Designing a minibinder against the iron-sulfur cluster assembly protein CyaY

The target is CyaY from Oceanospirillales, with the sequence: MNESQYHDLLDDLMVAIEDAIEDAELDIDYETAAGILTLTCNDNTKVILSRQTPILQLWLAAKSGGFHFDFDAEKKQWIADSNGEEFMVVLNRCLSGQYGETVELSV

The starting design is a minibinder of 91 residues: SNEEEIERIFEILLGKLRDIFIHYEPSEEALKKAEETANELVELVKNHPKIKKILKALLEVLKDWAEARPGDYYKKQVKVIEKAFEKLDKQ

In silico complex, binder last:
Amino acid sequence: MNESQYHDLLDDLMVAIEDAIEDAELDIDYETAAGILTLTCNDNTKVILSRQTPILQLWLAAKSGGFHFDFDAEKKQWIADSNGEEFMVVLNRCLSGQYGETVELSV
Amino acid sequence: SNEEEIERIFEILLGKLRDIFIHYEPSEEALKKAEETANELVELVKNHPKIKKILKALLEVLKDWAEARPGDYYKKQVKVIEKAFEKLDKQ
Repeated sequence: MNESQYHDLLDDLMVAIEDAIEDAELDIDYETAAGILTLTCNDNTKVILSRQTPILQLWLAAKSGGFHFDFDAEKKQWIADSNGEEFMVVLNRCLSGQYGETVELSV
Repeated sequence: SNEEEIERIFEILLGKLRDIFIHYEPSEEALKKAEETANELVELVKNHPKIKKILKALLEVLKDWAEARPGDYYKKQVKVIEKAFEKLDKQ
């Protein structure tokens, strides 16, 4: 995967997450700037998705912790380097903890 | 473009700050590196309102995370970063 493909994958993922939040009608605000997606939950706590281009990783920062993901080209999924969990599973868990009720976004 | 270069440098510095904060062993050296990286981030973004806003959002996440940790090392580390980021409010 080259850097152009890496950024395209993350651009598409971030747009899909924004669309999923709108479709679910969640009280979660979002803003993307400098390739970073900031989510603000209904309690004003935040979740941040950022990029680490030199190592082609996706990073998630949340109240519960920080997580790093590698892209699995066979599964077409971002996979946590710590425990093998798929990115949307981790994101939904972090958001559910901060939003105060179950969040089940799908992209 | 110059904007794309700033965003690329911001990404690298943010990654360094995260690594120092989450993965580096607690030490006075790690505190000093966190302060230095935070100061570099501030100087980079002082004239970039949207990027400045992201940096402030990251500080909020770090404060929430550090409050849940035992001991006071990570709280000290966040306080060092917070103090460096106060410069953003004076610009």

The site is a surface of target strands and adjoining loops, where hydrophobic Ile36, Ile48 and Trp59 lie among polar residues such as Glu31, Lys46, Thr53 and His68. The binder meets it with its first and third helices. All structures and binding outcomes described here come from computation, not measurement. Each step mutates the best design so far, and residues belong to the binder unless assigned to the target.

Step 1 makes two mutations in the third helix, Lys50Gly and Ala57Met. Lys50 only grazes target Ala33, while Ala57 rests against target Lys46. Predicted affinity falls sharply, and the model cannot place the binder reliably. Glycine may weaken the helix, or methionine may fit poorly, but their effects cannot be separated.

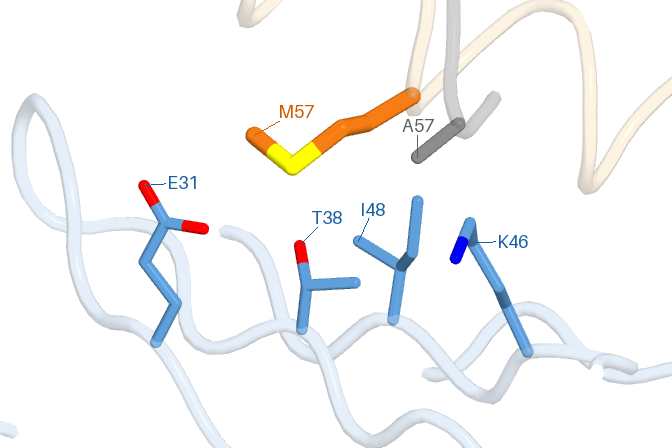
Ala57Met, with the old side chain in gray, the new one in orange, and target Glu31, Thr38, Lys46 and Ile48 in blue. Throughout, dashed lines are the polar contacts of just the one model drawn; the description keeps to bonds found in a majority of the models.

Step 2 combines Ile54Ala and Val61Leu on the same helix. Ile54 covers target Ala33 and Ile36, and Val61 sits among target Lys46, Ile48, Ala61 and Ala62. By the model, this variant is far less likely to bind. No dependable complex emerges, perhaps because alanine leaves a gap or leucine crowds its neighbors.

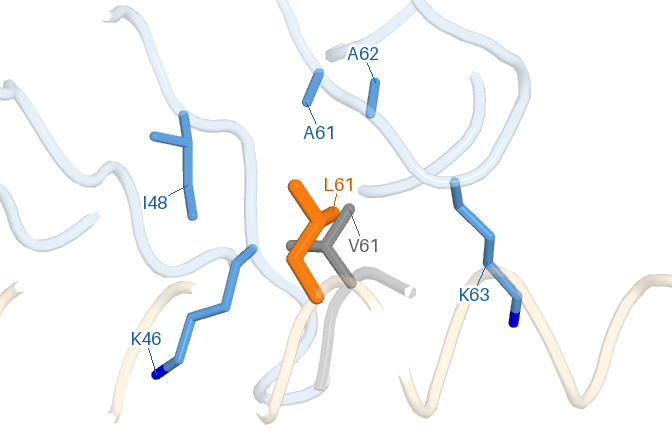
Val61Leu among target Lys46, Ile48, Ala61 and Ala62.

Step 3 pairs His23Gln with Val61Met. His23, in the first helix, has no consistent partner, whereas Val61 fills the niche by target Ile48 and Ala61. The pair is predicted to diminish binding greatly, leaving the binder's position uncertain. Methionine's length is a plausible cause, though it is not tested alone.

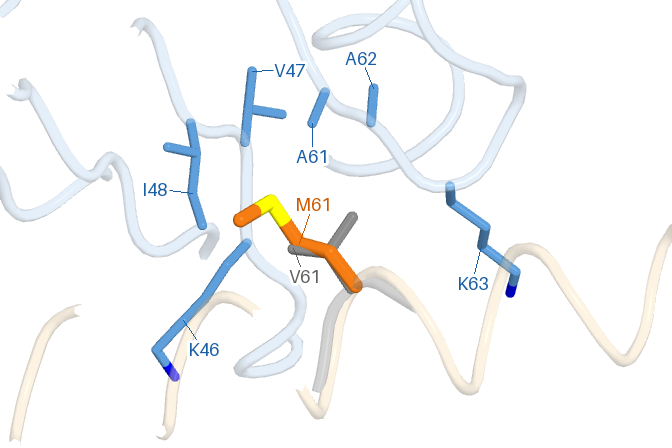
Val61Met, overlaid on the earlier design's pose, near target Lys46, Ile48, Ala61 and Ala62.

Step 4 applies Ile54Phe to the residue covering target Ala33 and Ile36. Predicted affinity falls. The ring keeps target Ile36 but trades target Ala33 for Ile48, and Glu11 loses its packing against target Gln52 and Thr53. Arg8 gains a salt bridge to target Glu3, yet the bulkier residue seems to disturb the overall fit.

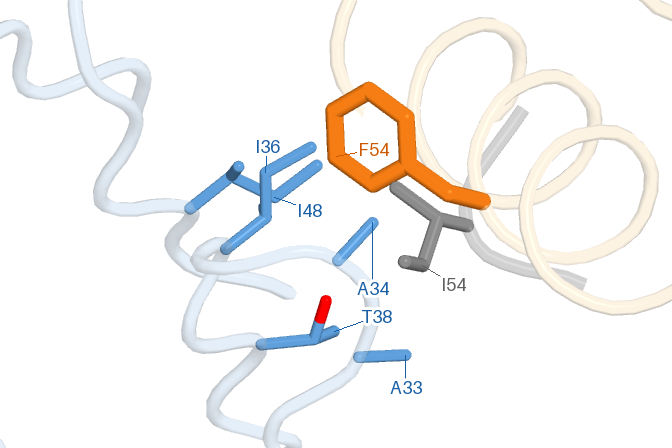
Ile54Phe beside target Ala33, Ile36 and Ile48.

Step 5 introduces Phe10Asn and Ala57Glu. Phe10, in the first helix, lies against target Ile36, and Ala57 against target Lys46. The model finds binding much less likely and settles on no clear arrangement. Losing a hydrophobic contact could explain this, although glutamate may also contribute. The starting design remains the best so far.

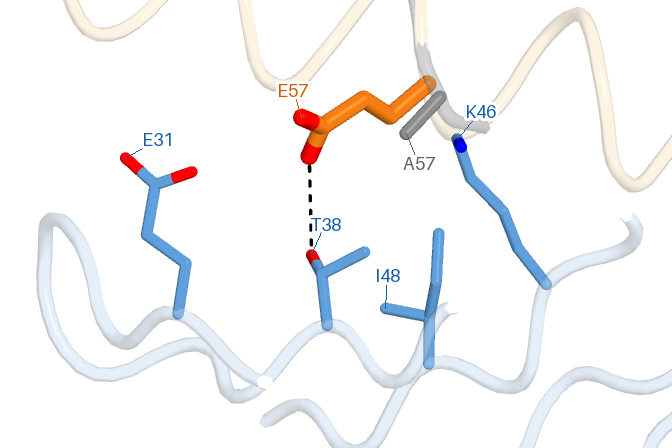
Ala57Glu with target Glu31, Thr38, Lys46 and Ile48.

Step 6 makes Asp19Asn and Ala57Asp. Asp19, in the first helix, has no lasting target contact, and Ala57 touches target Lys46. Predicted affinity rises sharply, and both mutations are carried forward. Asp57 forms a salt bridge with target Lys46 and reaches target Thr38, while Asn19 meets target Trp59. Elsewhere, Ile12 contacts target Pro54, and Arg18 hydrogen bonds to the backbone of target Leu60 and Phe67. A short acid probably suits the nearby lysine, but the gain belongs to the pair.

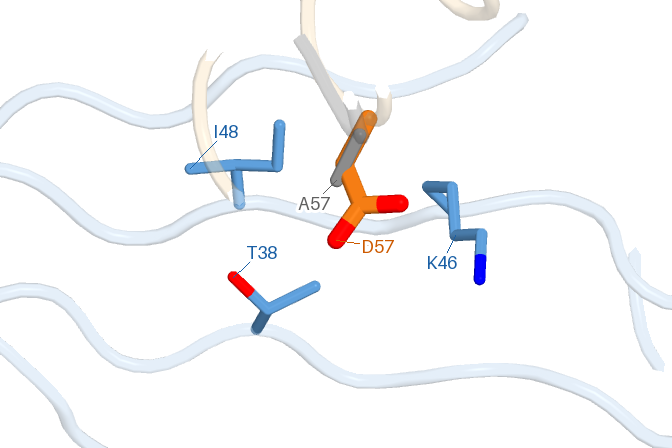
Ala57Asp next to target Thr38, Lys46 and Ile48.

Step 7 reverses two charges in the first helix with Glu7Lys and Glu11Lys. Glu7 touches target Ala34, while Glu11 lies along target Arg51, Gln52 and Thr53, hydrogen bonding to the threonine. The mutations are predicted to diminish binding severely, and no reliable complex forms. Lys11 probably forfeits those bonds and may be repelled by target Arg51, though Lys7 could share the blame.

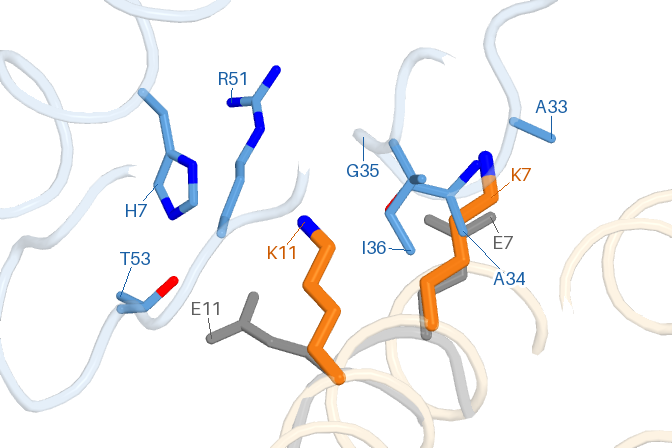
Glu7Lys and Glu11Lys, overlaid on the earlier design's pose, near target Ala34, Arg51 and Thr53.

Step 8 tests Asp57Gln, replacing the acid that touches target Thr38 and pairs with target Lys46. Predicted affinity falls steeply. Glutamine retains both neighbors and hydrogen bonds to the threonine, but cannot make the salt bridge. Glu60 pairs with the lysine instead, and Asn19 leaves target Trp59. Aspartate itself therefore appears to matter, through its charge, its short reach or both.

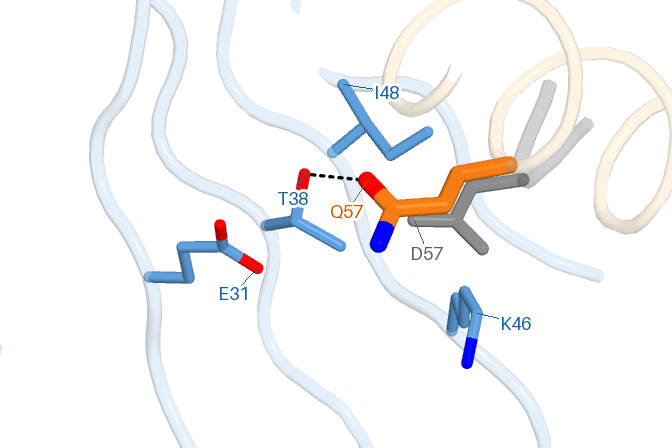
Asp57Gln with target Glu31, Thr38, Lys46 and Ile48.

Step 9 combines Phe10Met and Lys53Glu. Phe10 covers target Ile36, and Lys53, in the third helix, currently sits near the like charge of target Lys46. The variant is far less likely to bind, by the model. Met10 still touches target Ile36, Glu53 finds no regular partner, and Ile12 loses target Pro54. Methionine may cover less surface than the ring, or Glu53 may be repelled by target Glu31, which paired with Lys53 in the starting design.

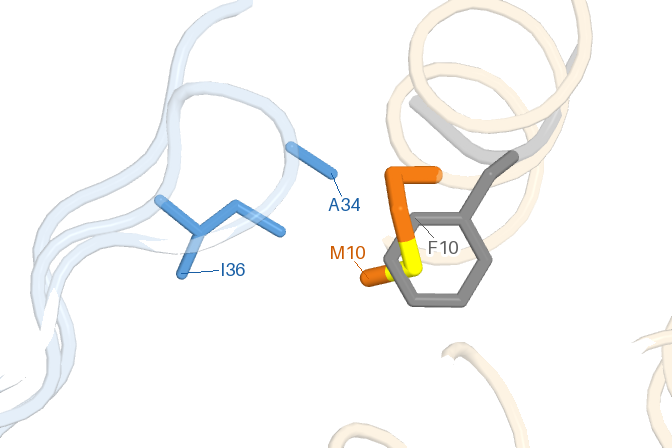
Phe10Met beside target Ala34 and Ile36.

Step 10 makes Trp65Phe in the third helix. The tryptophan contacts target Ala61, Gly65 and Gly66 and hydrogen bonds to the backbone of target Ala62. This mutation is predicted to boost binding, and it joins the best design so far. Phe65 touches only target Gly65, but Ile22 and His23 now reach target Gly66, and Asn19 hydrogen bonds to target His68. The smaller ring may let the first helix settle closer.

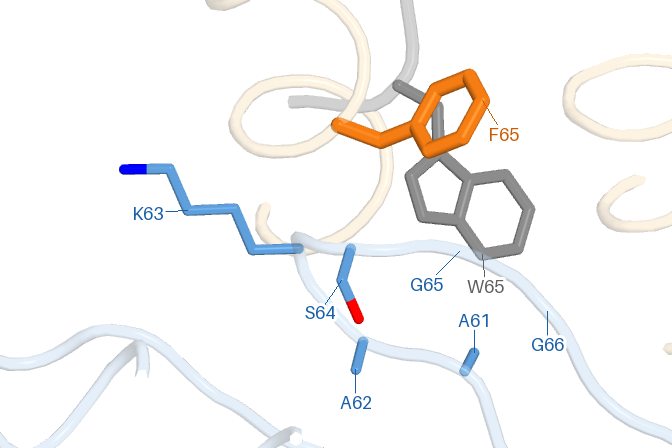
Trp65Phe along target residues Ala61 to Gly66.

Step 11 introduces Arg18Phe and Leu58Phe. Arg18, in the first helix, rests on target Trp59 and Gly66 and hydrogen bonds to target His68 and the backbone of target Leu60 and Phe67. Leu58, in the third, touches target Ile48. Predicted affinity is about the same, and neither mutation is kept. Phe18 spreads over target Trp59, Leu60, Ala61, Gly66 and His68, while Phe58 stays on target Ile48. Broader packing may offset the lost hydrogen bonds.

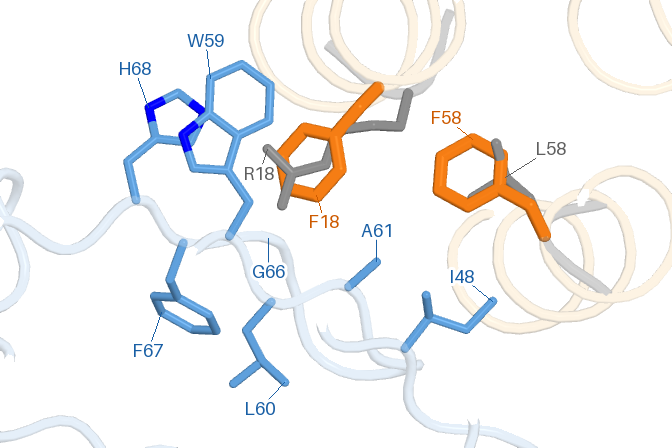
Arg18Phe and Leu58Phe with target Ile48, Trp59, Ala61 and His68.

Step 12 tests Val61Trp, at the valine nestled among target Lys46, Ile48, Ala61 and Ala62. By the model, binding becomes much less likely. Tryptophan gains a hydrogen bond to the backbone of target Ala62 but loses target Lys46 and Ile48, and neither Arg18 nor Asn19 still bonds to target His68. The niche seems too small for it, which also fits the earlier leucine and methionine variants.

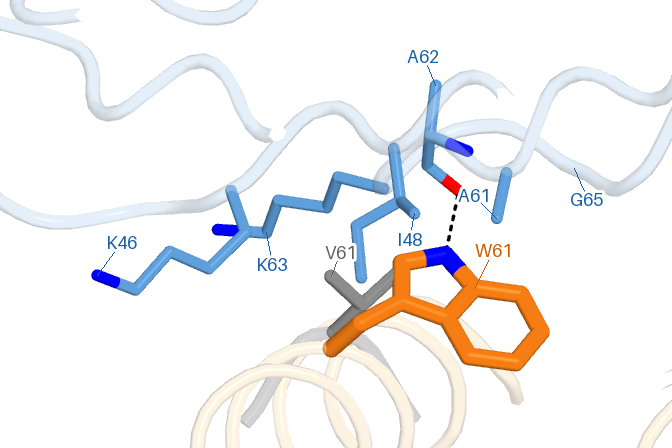
Val61Trp among target Lys46, Ile48, Ala61 and Ala62.

Step 13 pairs Arg18Met with Leu58Phe, replacing the hydrogen-bonding arginine over target Trp59 and the leucine on target Ile48. Predicted binding hardly changes, and the pair is set aside. Met18 lies against target Trp59, Leu60 and Gly66, and Phe58 keeps the leucine's partner. A long nonpolar side chain appears able to stand in for arginine.

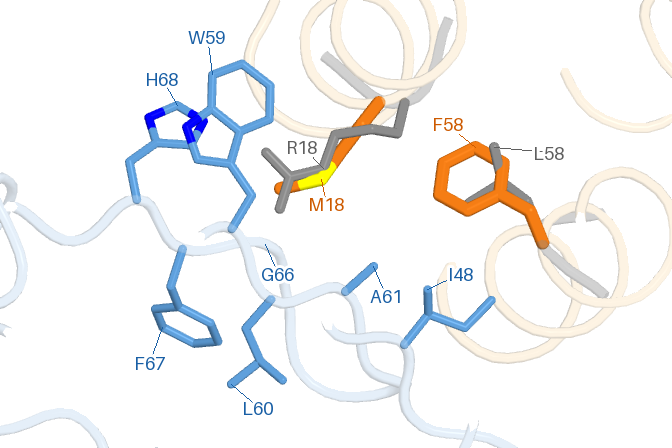
Arg18Met and Leu58Phe with target Ile48, Trp59, Leu60 and Gly66.

Step 14 makes Ile22Phe in the first helix, where isoleucine touches target Gly65 and Gly66. The model rates the variant about as likely to bind, so isoleucine stays. The ring adds target Ala61, and Phe65 reaches target Lys63 and Ser64, but His23 loses its packing against target Gly66. These changes may roughly cancel.

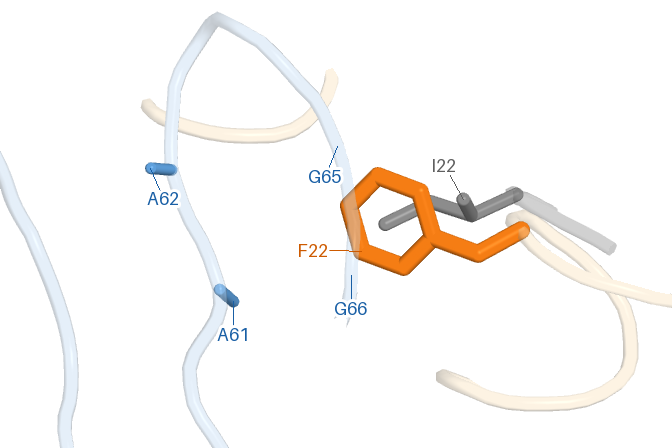
Ile22Phe near target Ala61, Gly65 and Gly66.

Step 15 combines Arg18Asn and His23Lys. Arg18 spans target Trp59 and the neighboring backbone, while His23 touches target Gly66 and hydrogen bonds to its backbone. Predicted affinity falls a long way. Asn18 retains only target Trp59, and Lys23 bonds to target His68, which loses its bond with Asn19. Asparagine may be too short for arginine's bonds and too polar to compensate by packing, though the lysine could also be responsible.

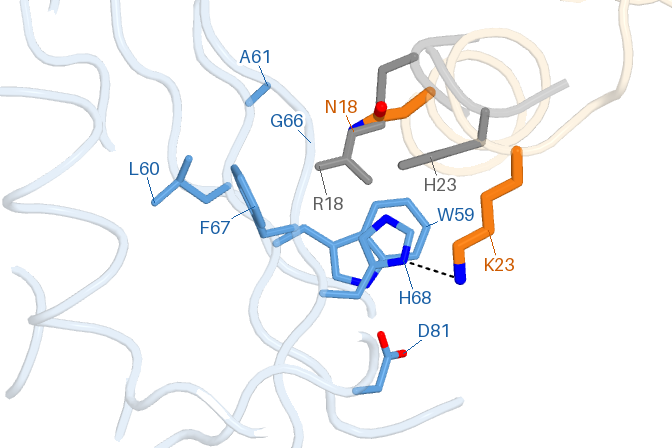
Arg18Asn and His23Lys with target Trp59, Gly66 and His68.

Step 16 makes Ile12Asn and Gly15Val in the first helix. Ile12 leans on target Pro54, and Gly15 just brushes target Gln52 and Trp59. Together they are predicted to diminish binding greatly. Asn12 nearly loses the proline, Val15 presses on target Gln52, and Glu11 loses its packing against target Gln52 and Thr53. Either the weakened hydrophobic contact or added bulk where the helix approaches the target could be the cause.

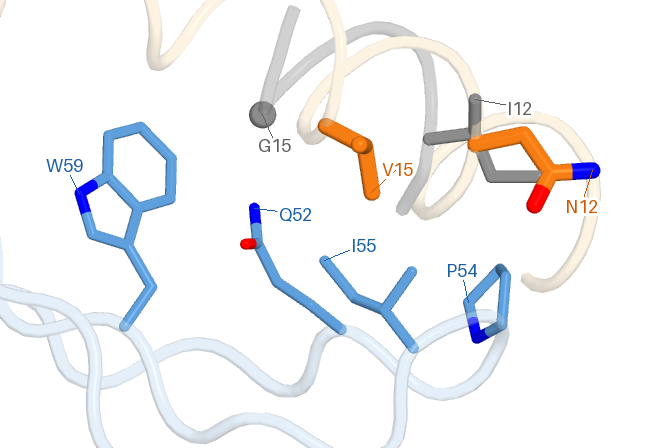
Ile12Asn and Gly15Val beside target Gln52, Pro54 and Trp59.

Step 17 tests Arg18Met alone, at the arginine that covers target Trp59 and bonds to target Leu60, Phe67 and His68. Predicted affinity holds roughly level, and arginine is retained. Met18 touches target Ala61, and the backbone of Glu11 gains a hydrogen bond to target Gln52. Arginine's bonds thus seem replaceable, and comparison with step 13 suggests that Leu58Phe is close to neutral.

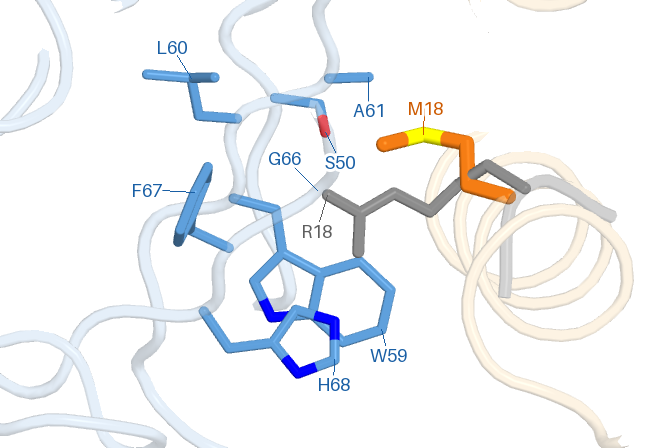
Arg18Met with target Trp59, Leu60, Ala61 and His68.

The best design overall carries Asp19Asn, Ala57Asp and Trp65Phe, and its predicted affinity is far above that of the start. Its sequence is: SNEEEIERIFEILLGKLRNIFIHYEPSEEALKKAEETANELVELVKNHPKIKKILKDLLEVLKDFAEARPGDYYKKQVKVIEKAFEKLDKQ

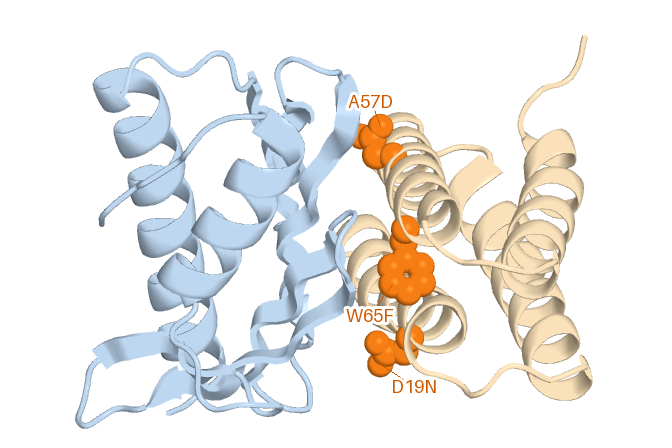
The final complex, with the target in pale blue, the binder in pale orange, and the Asp19Asn, Ala57Asp and Trp65Phe side chains as orange spheres.

The predictions favor a binder that lays closely fitted hydrophobic side chains across CyaY's strands: Phe10 and Ile54 on target Ile36, and Leu58 and a compact Val61 on target Ile48. Around these, they favor a short acid at position 57 beside target Lys46, although in the final model the salt bridge to that lysine comes from Glu60. Glu11 hydrogen bonds to target Thr53, Asn19 to target His68, and Lys53 pairs with target Glu31. Phenylalanine is preferred to tryptophan at position 65. Position 18 accepts a large side chain, whether arginine, methionine or phenylalanine, and positions 22 and 58 tolerate phenylalanine without clear gain.

The clearest things to avoid are aromatic bulk at positions 54 and 61 and glutamine in place of Asp57. With less certainty, because the mutations came in pairs, the predictions also discourage reversing the charges at positions 7, 11 and 53, placing a short polar residue at 10, 12 or 18, and enlarging Gly15.